# Reshaping an antibody against a Macrococcus PepSY protein

Our target is a PepSY domain-containing protein from Macrococcus, possibly just one domain of it. The site is mostly beta strand, with a protruding loop and a mix of charged and hydrophobic side chains. The binder is an antibody Fv, numbered sequentially along each chain. Every structure and outcome we discuss is computed, and none has been measured.

Target: MNKKWWIGSSIVVAALVAGYLFSRRYRLMNPELLLEDMKKKFNGVESSFIVYTPERYKKFGVETQVYRGGVTTNFDNYKEEFEFIVDAYTGQLIDCVEMTHEN

Starting antibody: VH: QVQLVQSGAEVRKPGASVTVSCKTSGYKFGFGDIVWVRQAPGQGLEWMGVILAAQDKQYFAQKFKGRVTLTRDTSTSTVFMELSSLRSDDTAIYYCARQSFSLGDDHPSSGIIFWGQGTLVTVSS VL: DIVMTQSPLSLPVTPGEAASISCRSSQSLLDSNGNNRLDWYLQKPGQSPQLLIYLASNRFTGVPHRFSGSGSGTEFTLKISRVEAEDVGVYYCMQTDDLHTFGQGTKVEIK

Folding the sequences together gives this model.
Amino acid sequence: MNKKWWIGSSIVVAALVAGYLFSRRYRLMNPELLLEDMKKKFNGVESSFIVYTPERYKKFGVETQVYRGGVTTNFDNYKEEFEFIVDAYTGQLIDCVEMTHEN
Amino acid sequence: QVQLVQSGAEVRKPGASVTVSCKTSGYKFGFGDIVWVRQAPGQGLEWMGVILAAQDKQYFAQKFKGRVTLTRDTSTSTVFMELSSLRSDDTAIYYCARQSFSLGDDHPSSGIIFWGQGTLVTVSS
Amino acid sequence: DIVMTQSPLSLPVTPGEAASISCRSSQSLLDSNGNNRLDWYLQKPGQSPQLLIYLASNRFTGVPHRFSGSGSGTEFTLKISRVEAEDVGVYYCMQTDDLHTFGQGTKVEIK
């Protein structure tokens, strides 16, 4: 039994796993799916949008690509507008701000 | 309508720890990225660190690494800043503040817009 | 850490005069989108800081037009065209390119 073959096979498997995980990092997620996920976080969604073109975004020294979008809610005749940024690679919500007027 | 309301003034002895709370309101969900800034009497602003709203990440200025802990309780929309191994030069007003994001030229707000009222922490023997 | 250096540290002014505050960074704050990641804040006596200028030159909502920001790369300037009594306080620049760092502050006071 060749012990070098076992070590070589393990290295190849580890390299393939690393390569797979690395390629997943650079694959942008579908903006429509991310918008649908965002809409689930709100009640009374009246309208929504997401910009399909990703943008470069930098925060705290970390650079990524993001999709920006918005959600308008109407609950008991009370309208609220939200704008959000999601990470285009991971789908994580980065930030969400209410855009109704300052009070 | 975004508000950040901090806990009250604290007095501690050297070597102790202190925790300042920052309760956020005016959001439908989350509490935004919360930065912590302090100001010693008669001194300038000093950026301490940030806890991210949507990611499980915190970043700290080098001076405070190892002494500052930032935690959050999403059920109460509250962030906690703990400073350990206190020294007399940690006497300061501690602010929490909301870090915003920029959506290019069309977004009117960027930077740190919403500030808590500040919490005086006095460290004396 | 990026070091931010302000000058002057103290700036006595007569109301109606122009004022100019410089801020220098230890490295370029120009990001890959062409934005200079530098903000300006004013802390009036007894108050929390307030945002004046973001991304070097954009006035925040409600900030009077007498405030303007300029500069690129490592050199930035905040100008007040006609200082008013309500403008007294300490002005800070803050870089947002790698974490955040405040400058030392410039105290503006009425002569």

At the outset, both antibody chains gather around target Phe60, while the heavy chain's third binding loop, CDR-H3, lies across the strands. We compare each mutant with the reference, meaning the best design so far.

## 1. Heavy-chain D33Y+Y59W+Q99T

Under D33Y+Y59W+Q99T, the predicted affinity moves downward. In the reference, heavy-chain Asp33 forms a salt bridge with target Lys59, and heavy-chain Tyr59 and Gln99 rest against target Phe60. The mutant has no reliable placement. Losing a charge pair while reshaping the surroundings of Phe60 could explain this, but we cannot separate the effects.

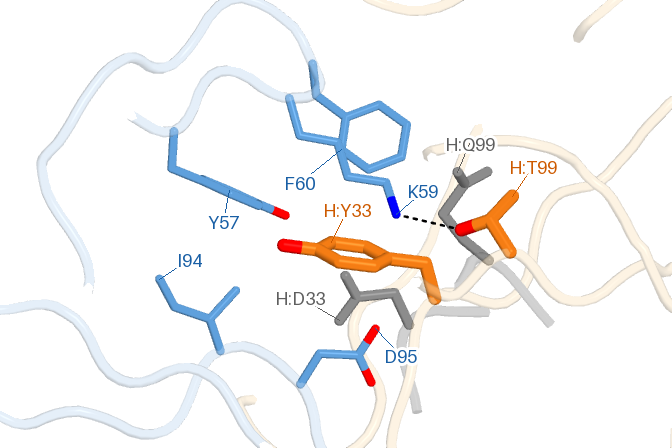
Heavy-chain D33Y and Q99T near target Lys59 and Phe60, with old side chains in gray, new ones in orange and target residues in blue. Each close-up shows one of several predicted models, with close polar atoms joined by dashes; some don't hold up in repeat predictions, and the text doesn't count them.

## 2. Heavy-chain G26I+D33S and light-chain N33K

For G26I+D33S+N33K, the computed consequence is a large loss in binding. Heavy-chain Gly26 has no lasting contact, but serine cannot supply the charge of heavy-chain Asp33. Light-chain Asn33 hydrogen-bonds to the backbone of target Arg56, where lysine would bring positive charges together. Both are plausible costs, though the new pose is uncertain.

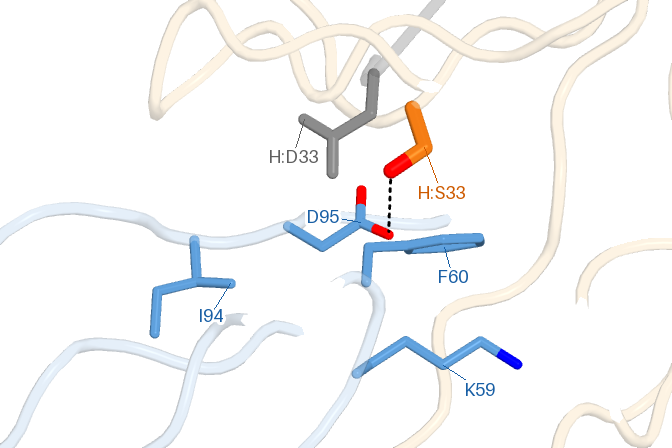
Heavy-chain D33S with target Lys59, Phe60, Ile94 and Asp95.

## 3. Heavy-chain F31T+S110N+I113D

The modelled interaction of F31T+S110N+I113D gains strength over the reference. None of the old side chains touches the target consistently. Now heavy-chain Thr31 meets target Cys96, and heavy-chain Asn110 hydrogen-bonds to target Tyr57, which loses its contact with heavy-chain Phe101. Heavy-chain Asp113 stays clear. Asparagine's longer reach may help, though no mutation is isolated. We carry all three forward.

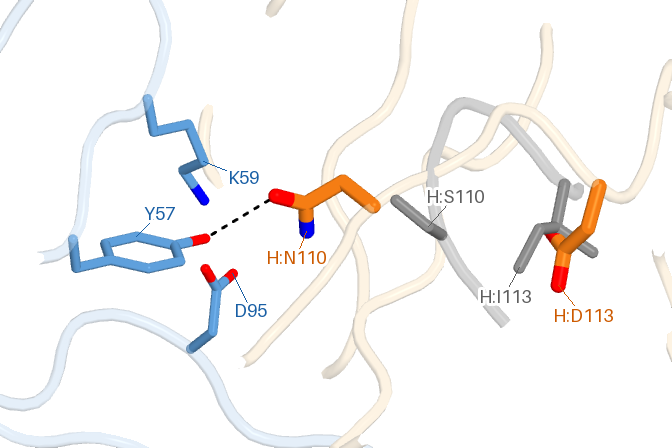
Heavy-chain S110N and I113D with target Tyr57, Lys59 and Asp95.

## 4. Heavy-chain Y27K+D33L+F101Y

With Y27K+D33L+F101Y, expected affinity falls steeply. Heavy-chain Tyr27 only grazes target Glu98, but heavy-chain Phe101 covers a largely hydrophobic patch including target Phe84, Ile85 and Val97. Tyrosine adds a hydroxyl that may be costly to bury, and leucine removes the salt bridge to target Lys59. No dependable pose emerges to distinguish these explanations.

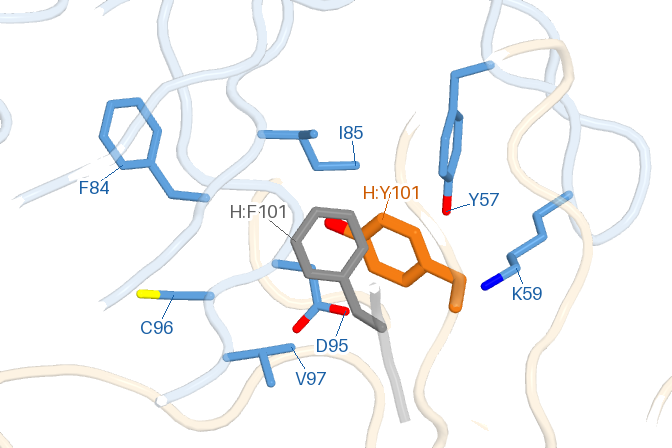
Heavy-chain F101Y with target Phe84, Ile85, Asp95 and Val97.

## 5. Heavy-chain G32S+D33Y+G104K

G32S+D33Y+G104K brings a major predicted loss in complex formation. Heavy-chain Gly32 and Gly104 skim target Cys96 and Arg68, respectively, so added side chains could crowd the interface, and Arg68 could repel lysine. The mutant's placement is unresolved. Notice that every replacement of heavy-chain Asp33 so far accompanies a loss, although always alongside other mutations.

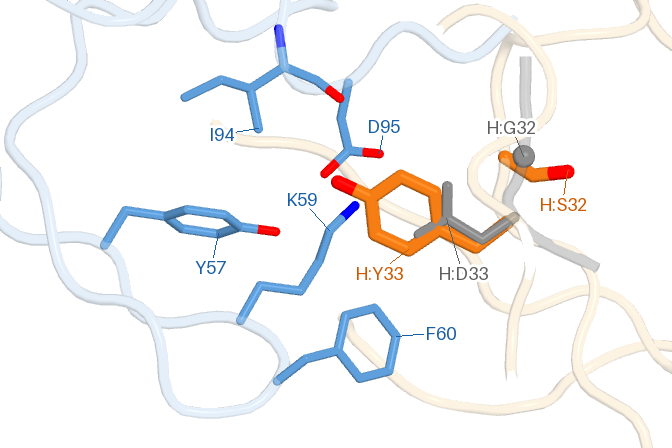
Heavy-chain D33Y and G32S, laid onto the reference pose, near target Lys59, Phe60 and Asp95.

## 6. Heavy-chain A54K+L103P and light-chain R37K

The A54K+L103P+R37K mutant is predicted to bind far more weakly than the reference. Heavy-chain Ala54 sits against target Leu93 and Ile94, an awkward home for a charge. Heavy-chain Leu103 makes a backbone hydrogen bond to target Glu83, and proline has no amide hydrogen to donate. Light-chain Arg37 bonds to the backbone of target Lys58, which the shorter lysine might miss. Without a trustworthy pose, all three remain suspects.

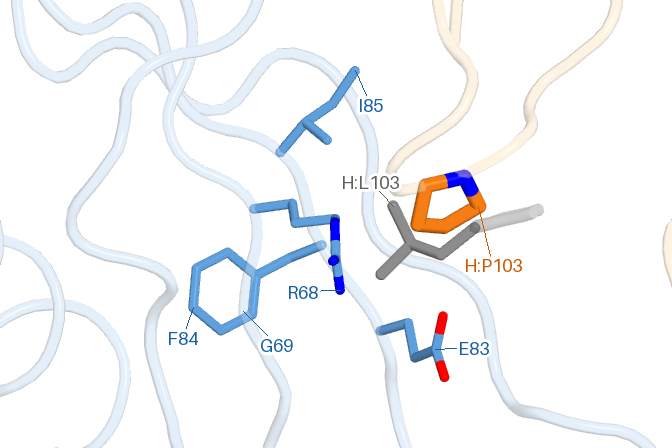
Heavy-chain L103P with target Arg68, Glu83, Phe84 and Ile85.

## 7. Heavy-chain Q99R+F101L

Under Q99R+F101L, modelled affinity declines. Heavy-chain Arg99 keeps glutamine's contact with target Phe60 but places a positive charge near target Lys59. Heavy-chain Leu101 touches only target Asp95, where phenylalanine also reached Glu83, Phe84, Ile85 and Val97. Repulsion, thinner packing or both could be responsible.

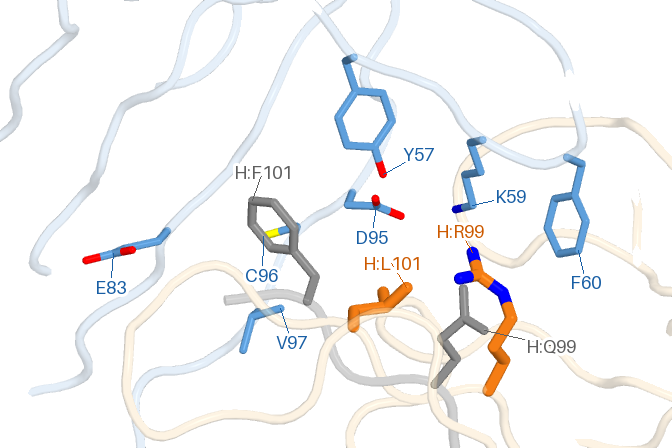
Heavy-chain F101L and Q99R with target Lys59, Phe60, Asp95 and Val97.

## 8. Heavy-chain L52A+F101P and light-chain D97E

The computed result of L52A+F101P+D97E is a severe loss in binding. Alanine offers target Phe60 less surface than heavy-chain Leu52 does, and proline may both uncover the strand patch and bend CDR-H3. Light-chain Asp97 holds target Lys58 through a salt bridge and a backbone hydrogen bond; glutamate keeps the charge but shifts its position. These are inferences, since the mutant cannot be placed with confidence.

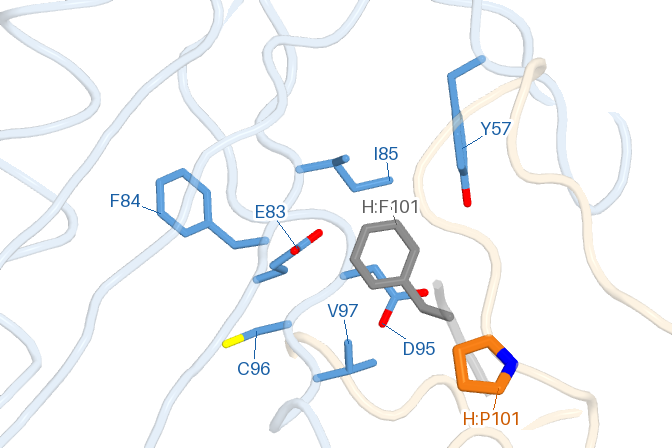
Heavy-chain F101P with target Phe84, Ile85, Asp95 and Val97.

## 9. Heavy-chain L52F+Y59F+D106N

The predicted interaction of L52F+Y59F+D106N loses much of the reference's strength. Heavy-chain Leu52 and Tyr59 both line the pocket for target Phe60, and heavy-chain Asp106 brushes target Glu55 and Arg68. The mutations look modest, and the unsettled pose offers no explanation. Perhaps the pocket needs a particular shape as well as hydrophobicity.

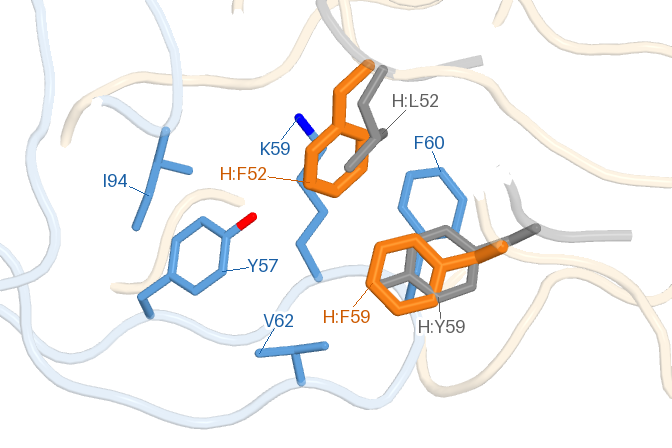
Heavy-chain L52F and Y59F with target Lys59, Phe60 and Val62.

## 10. Heavy-chain F101L+G111I

With F101L+G111I, predicted affinity rises. Heavy-chain Leu101 gives up target Glu83 but keeps Phe84, Ile85, Asp95 and Val97. Heavy-chain Ile111, like the glycine before it, makes no persistent contact. Heavy-chain Asn110 now leans on target Lys59 and hydrogen-bonds to target Asp95, and heavy-chain Gln55 bonds to the backbone of target Ile94. Meanwhile, heavy-chain Ala54 and Gln99 slip off target Ile94 and Phe60, respectively.

Recall that F101L also appears in mutant 7, so its partner matters: Arg99 may hurt there, or Ile111 may help here by shaping the loop. This pair joins the reference.

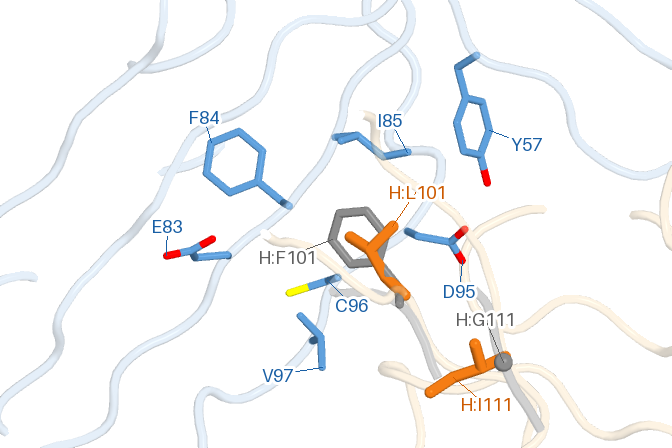
Heavy-chain F101L and G111I with target Phe84, Ile85, Asp95 and Val97.

## 11. Heavy-chain K28I+A54I+P108A

K28I+A54I+P108A yields a computed gain in binding. Heavy-chain Ile28 keeps lysine's contact with target Phe82. Where alanine touched only target Leu93, heavy-chain Ile54 extends along Leu93 through Cys96, plausibly filling spare room. Heavy-chain Ala108 retains target Tyr57 but gives up proline's contacts with target Glu55 and Ile85.

Nearby, heavy-chain His107 gains a backbone hydrogen bond to target Arg68, and heavy-chain Gln55 leaves target Gln92 and trades its bond to target Ile94 for packing. The credit belongs to the set, which becomes our reference.

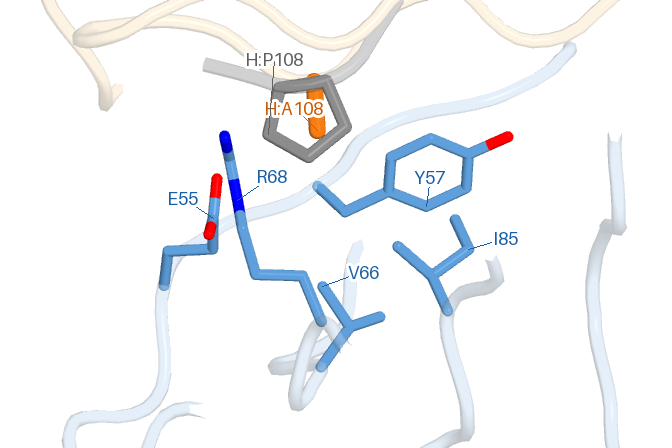
Heavy-chain P108A with target Glu55, Tyr57, Arg68 and Ile85.

## 12. Heavy-chain I54P and light-chain N33H

The I54P+N33H mutant is expected to bind much less strongly than the reference. Proline shortens and constrains heavy-chain position 54, probably sacrificing its reach along target Leu93 through Cys96. Histidine may not reproduce the bond from light-chain Asn33 to the backbone of target Arg56. The pose is too doubtful to tell us which matters.

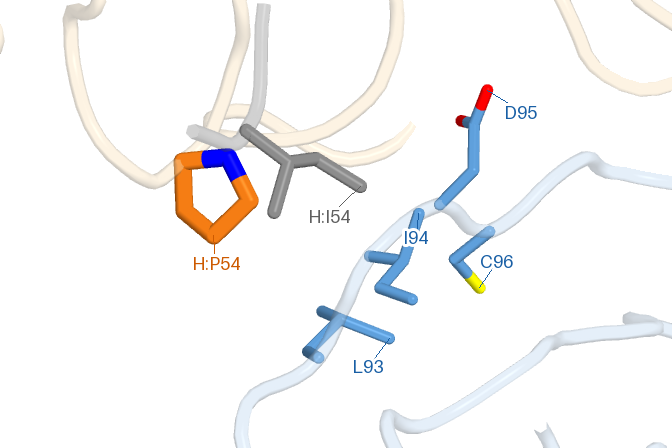
Heavy-chain I54P with target Leu93, Ile94, Asp95 and Cys96.

## 13. Heavy-chain L103D and light-chain S32L+R37F

Under L103D+S32L+R37F, modelled affinity drops sharply. Heavy-chain Leu103 lies against target Arg68 and Glu83, and aspartate could repel the latter. Light-chain Ser32 is peripheral, but phenylalanine cannot replace the side-chain hydrogen bonding of light-chain Arg37, which holds the backbone of target Lys58. We get no convincing placement to check these ideas against.

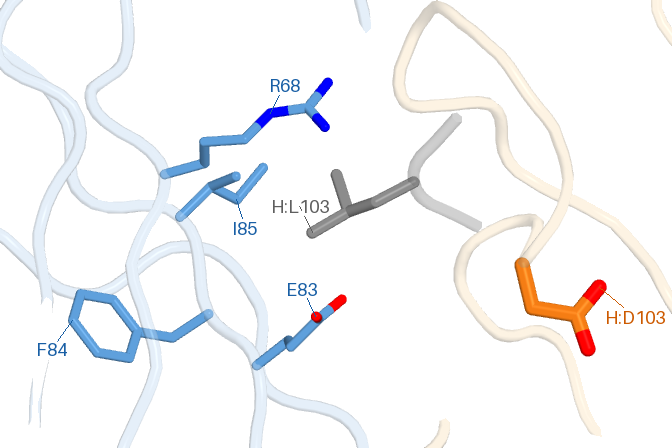
Heavy-chain L103D, laid onto the reference pose, with target Arg68 and Glu83.

## 14. Heavy-chain L52D+Q99R

For L52D+Q99R, the predicted consequence is a large loss in binding. Both positions still touch target Phe60, and heavy-chain Asp52 even forms a salt bridge with target Lys59. But heavy-chain Arg99 again sits near that lysine, heavy-chain Trp47 loses Phe60, and heavy-chain Ile54 and Gln55 lose target Ile94. New contacts from heavy-chain Ile28 and Thr31 to target Glu98 and Val97 do not compensate. Burying charges around an aromatic ring probably costs more than the salt bridge returns.

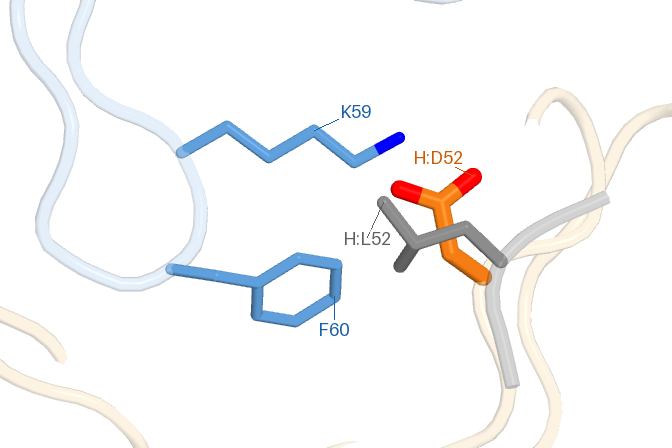
Heavy-chain L52D with target Lys59 and Phe60.

## 15. Heavy-chain H107F and light-chain D98S+H100F

The modelled interaction of H107F+D98S+H100F keeps roughly the strength of the reference. Heavy-chain Phe107 preserves the bond to target Arg68, understandably, since it uses the backbone. Light-chain Phe100 meets target Phe60 as histidine did. Light-chain Ser98 loses aspartate's glancing contacts, and heavy-chain Trp47 leaves Phe60. With no clear advantage, we keep the reference.

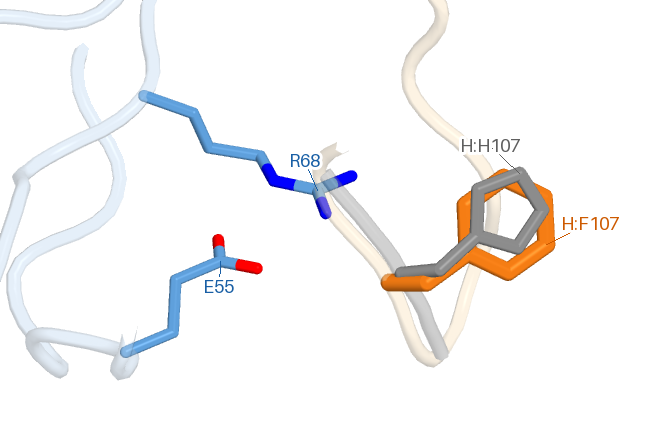
Heavy-chain H107F with target Glu55 and Arg68.

## What this target wants

Our best design is mutant 11, carrying heavy-chain K28I+F31T+A54I+F101L+P108A+S110N+G111I+I113D. It has a confidently modelled interface and is predicted to bind far better than the start.

Final antibody: VH: QVQLVQSGAEVRKPGASVTVSCKTSGYIFGTGDIVWVRQAPGQGLEWMGVILAIQDKQYFAQKFKGRVTLTRDTSTSTVFMELSSLRSDDTAIYYCARQSLSLGDDHASNIIDFWGQGTLVTVSS VL: DIVMTQSPLSLPVTPGEAASISCRSSQSLLDSNGNNRLDWYLQKPGQSPQLLIYLASNRFTGVPHRFSGSGSGTEFTLKISRVEAEDVGVYYCMQTDDLHTFGQGTKVEIK

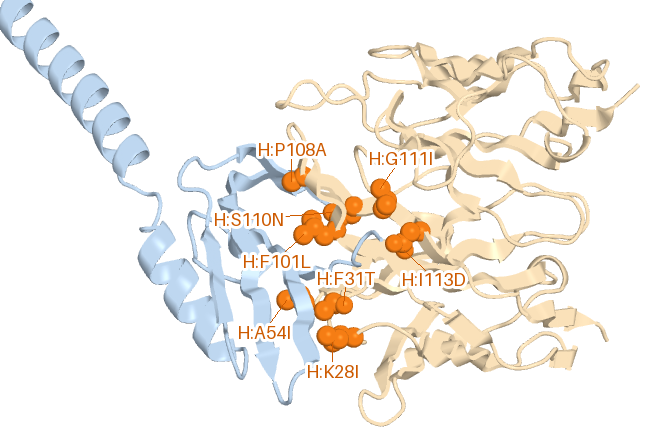
The final complex, with the target in pale blue, the antibody in pale orange and side chains that differ from the start as orange spheres.

The predictions favor a snug, uncharged pocket for target Phe60, built from heavy-chain Trp47, Val50, Leu52, Tyr59 and Gln99 with light-chain Leu99 and His100. Next to it, they favor acidic partners for the lysines: heavy-chain Asp33 for target Lys59, and light-chain Asp97 for target Lys58. Light-chain Asn33 and Arg37 supply hydrogen bonds to the target's backbone.

Across the strands, the favored side chains are mostly aliphatic: heavy-chain Ile54 along target Leu93 through Cys96, heavy-chain Leu101 over target Phe84, Ile85 and Val97, and heavy-chain Leu103 against target Arg68 and Glu83. Heavy-chain Asn110 adds a polar link to target Tyr57 and Asp95.

Because mutations always come in groups, the warnings are provisional. The predictions argue against replacing heavy-chain Asp33, resizing or charging heavy-chain Leu52, placing arginine near target Lys59, and putting proline at heavy-chain positions 54, 101 or 103.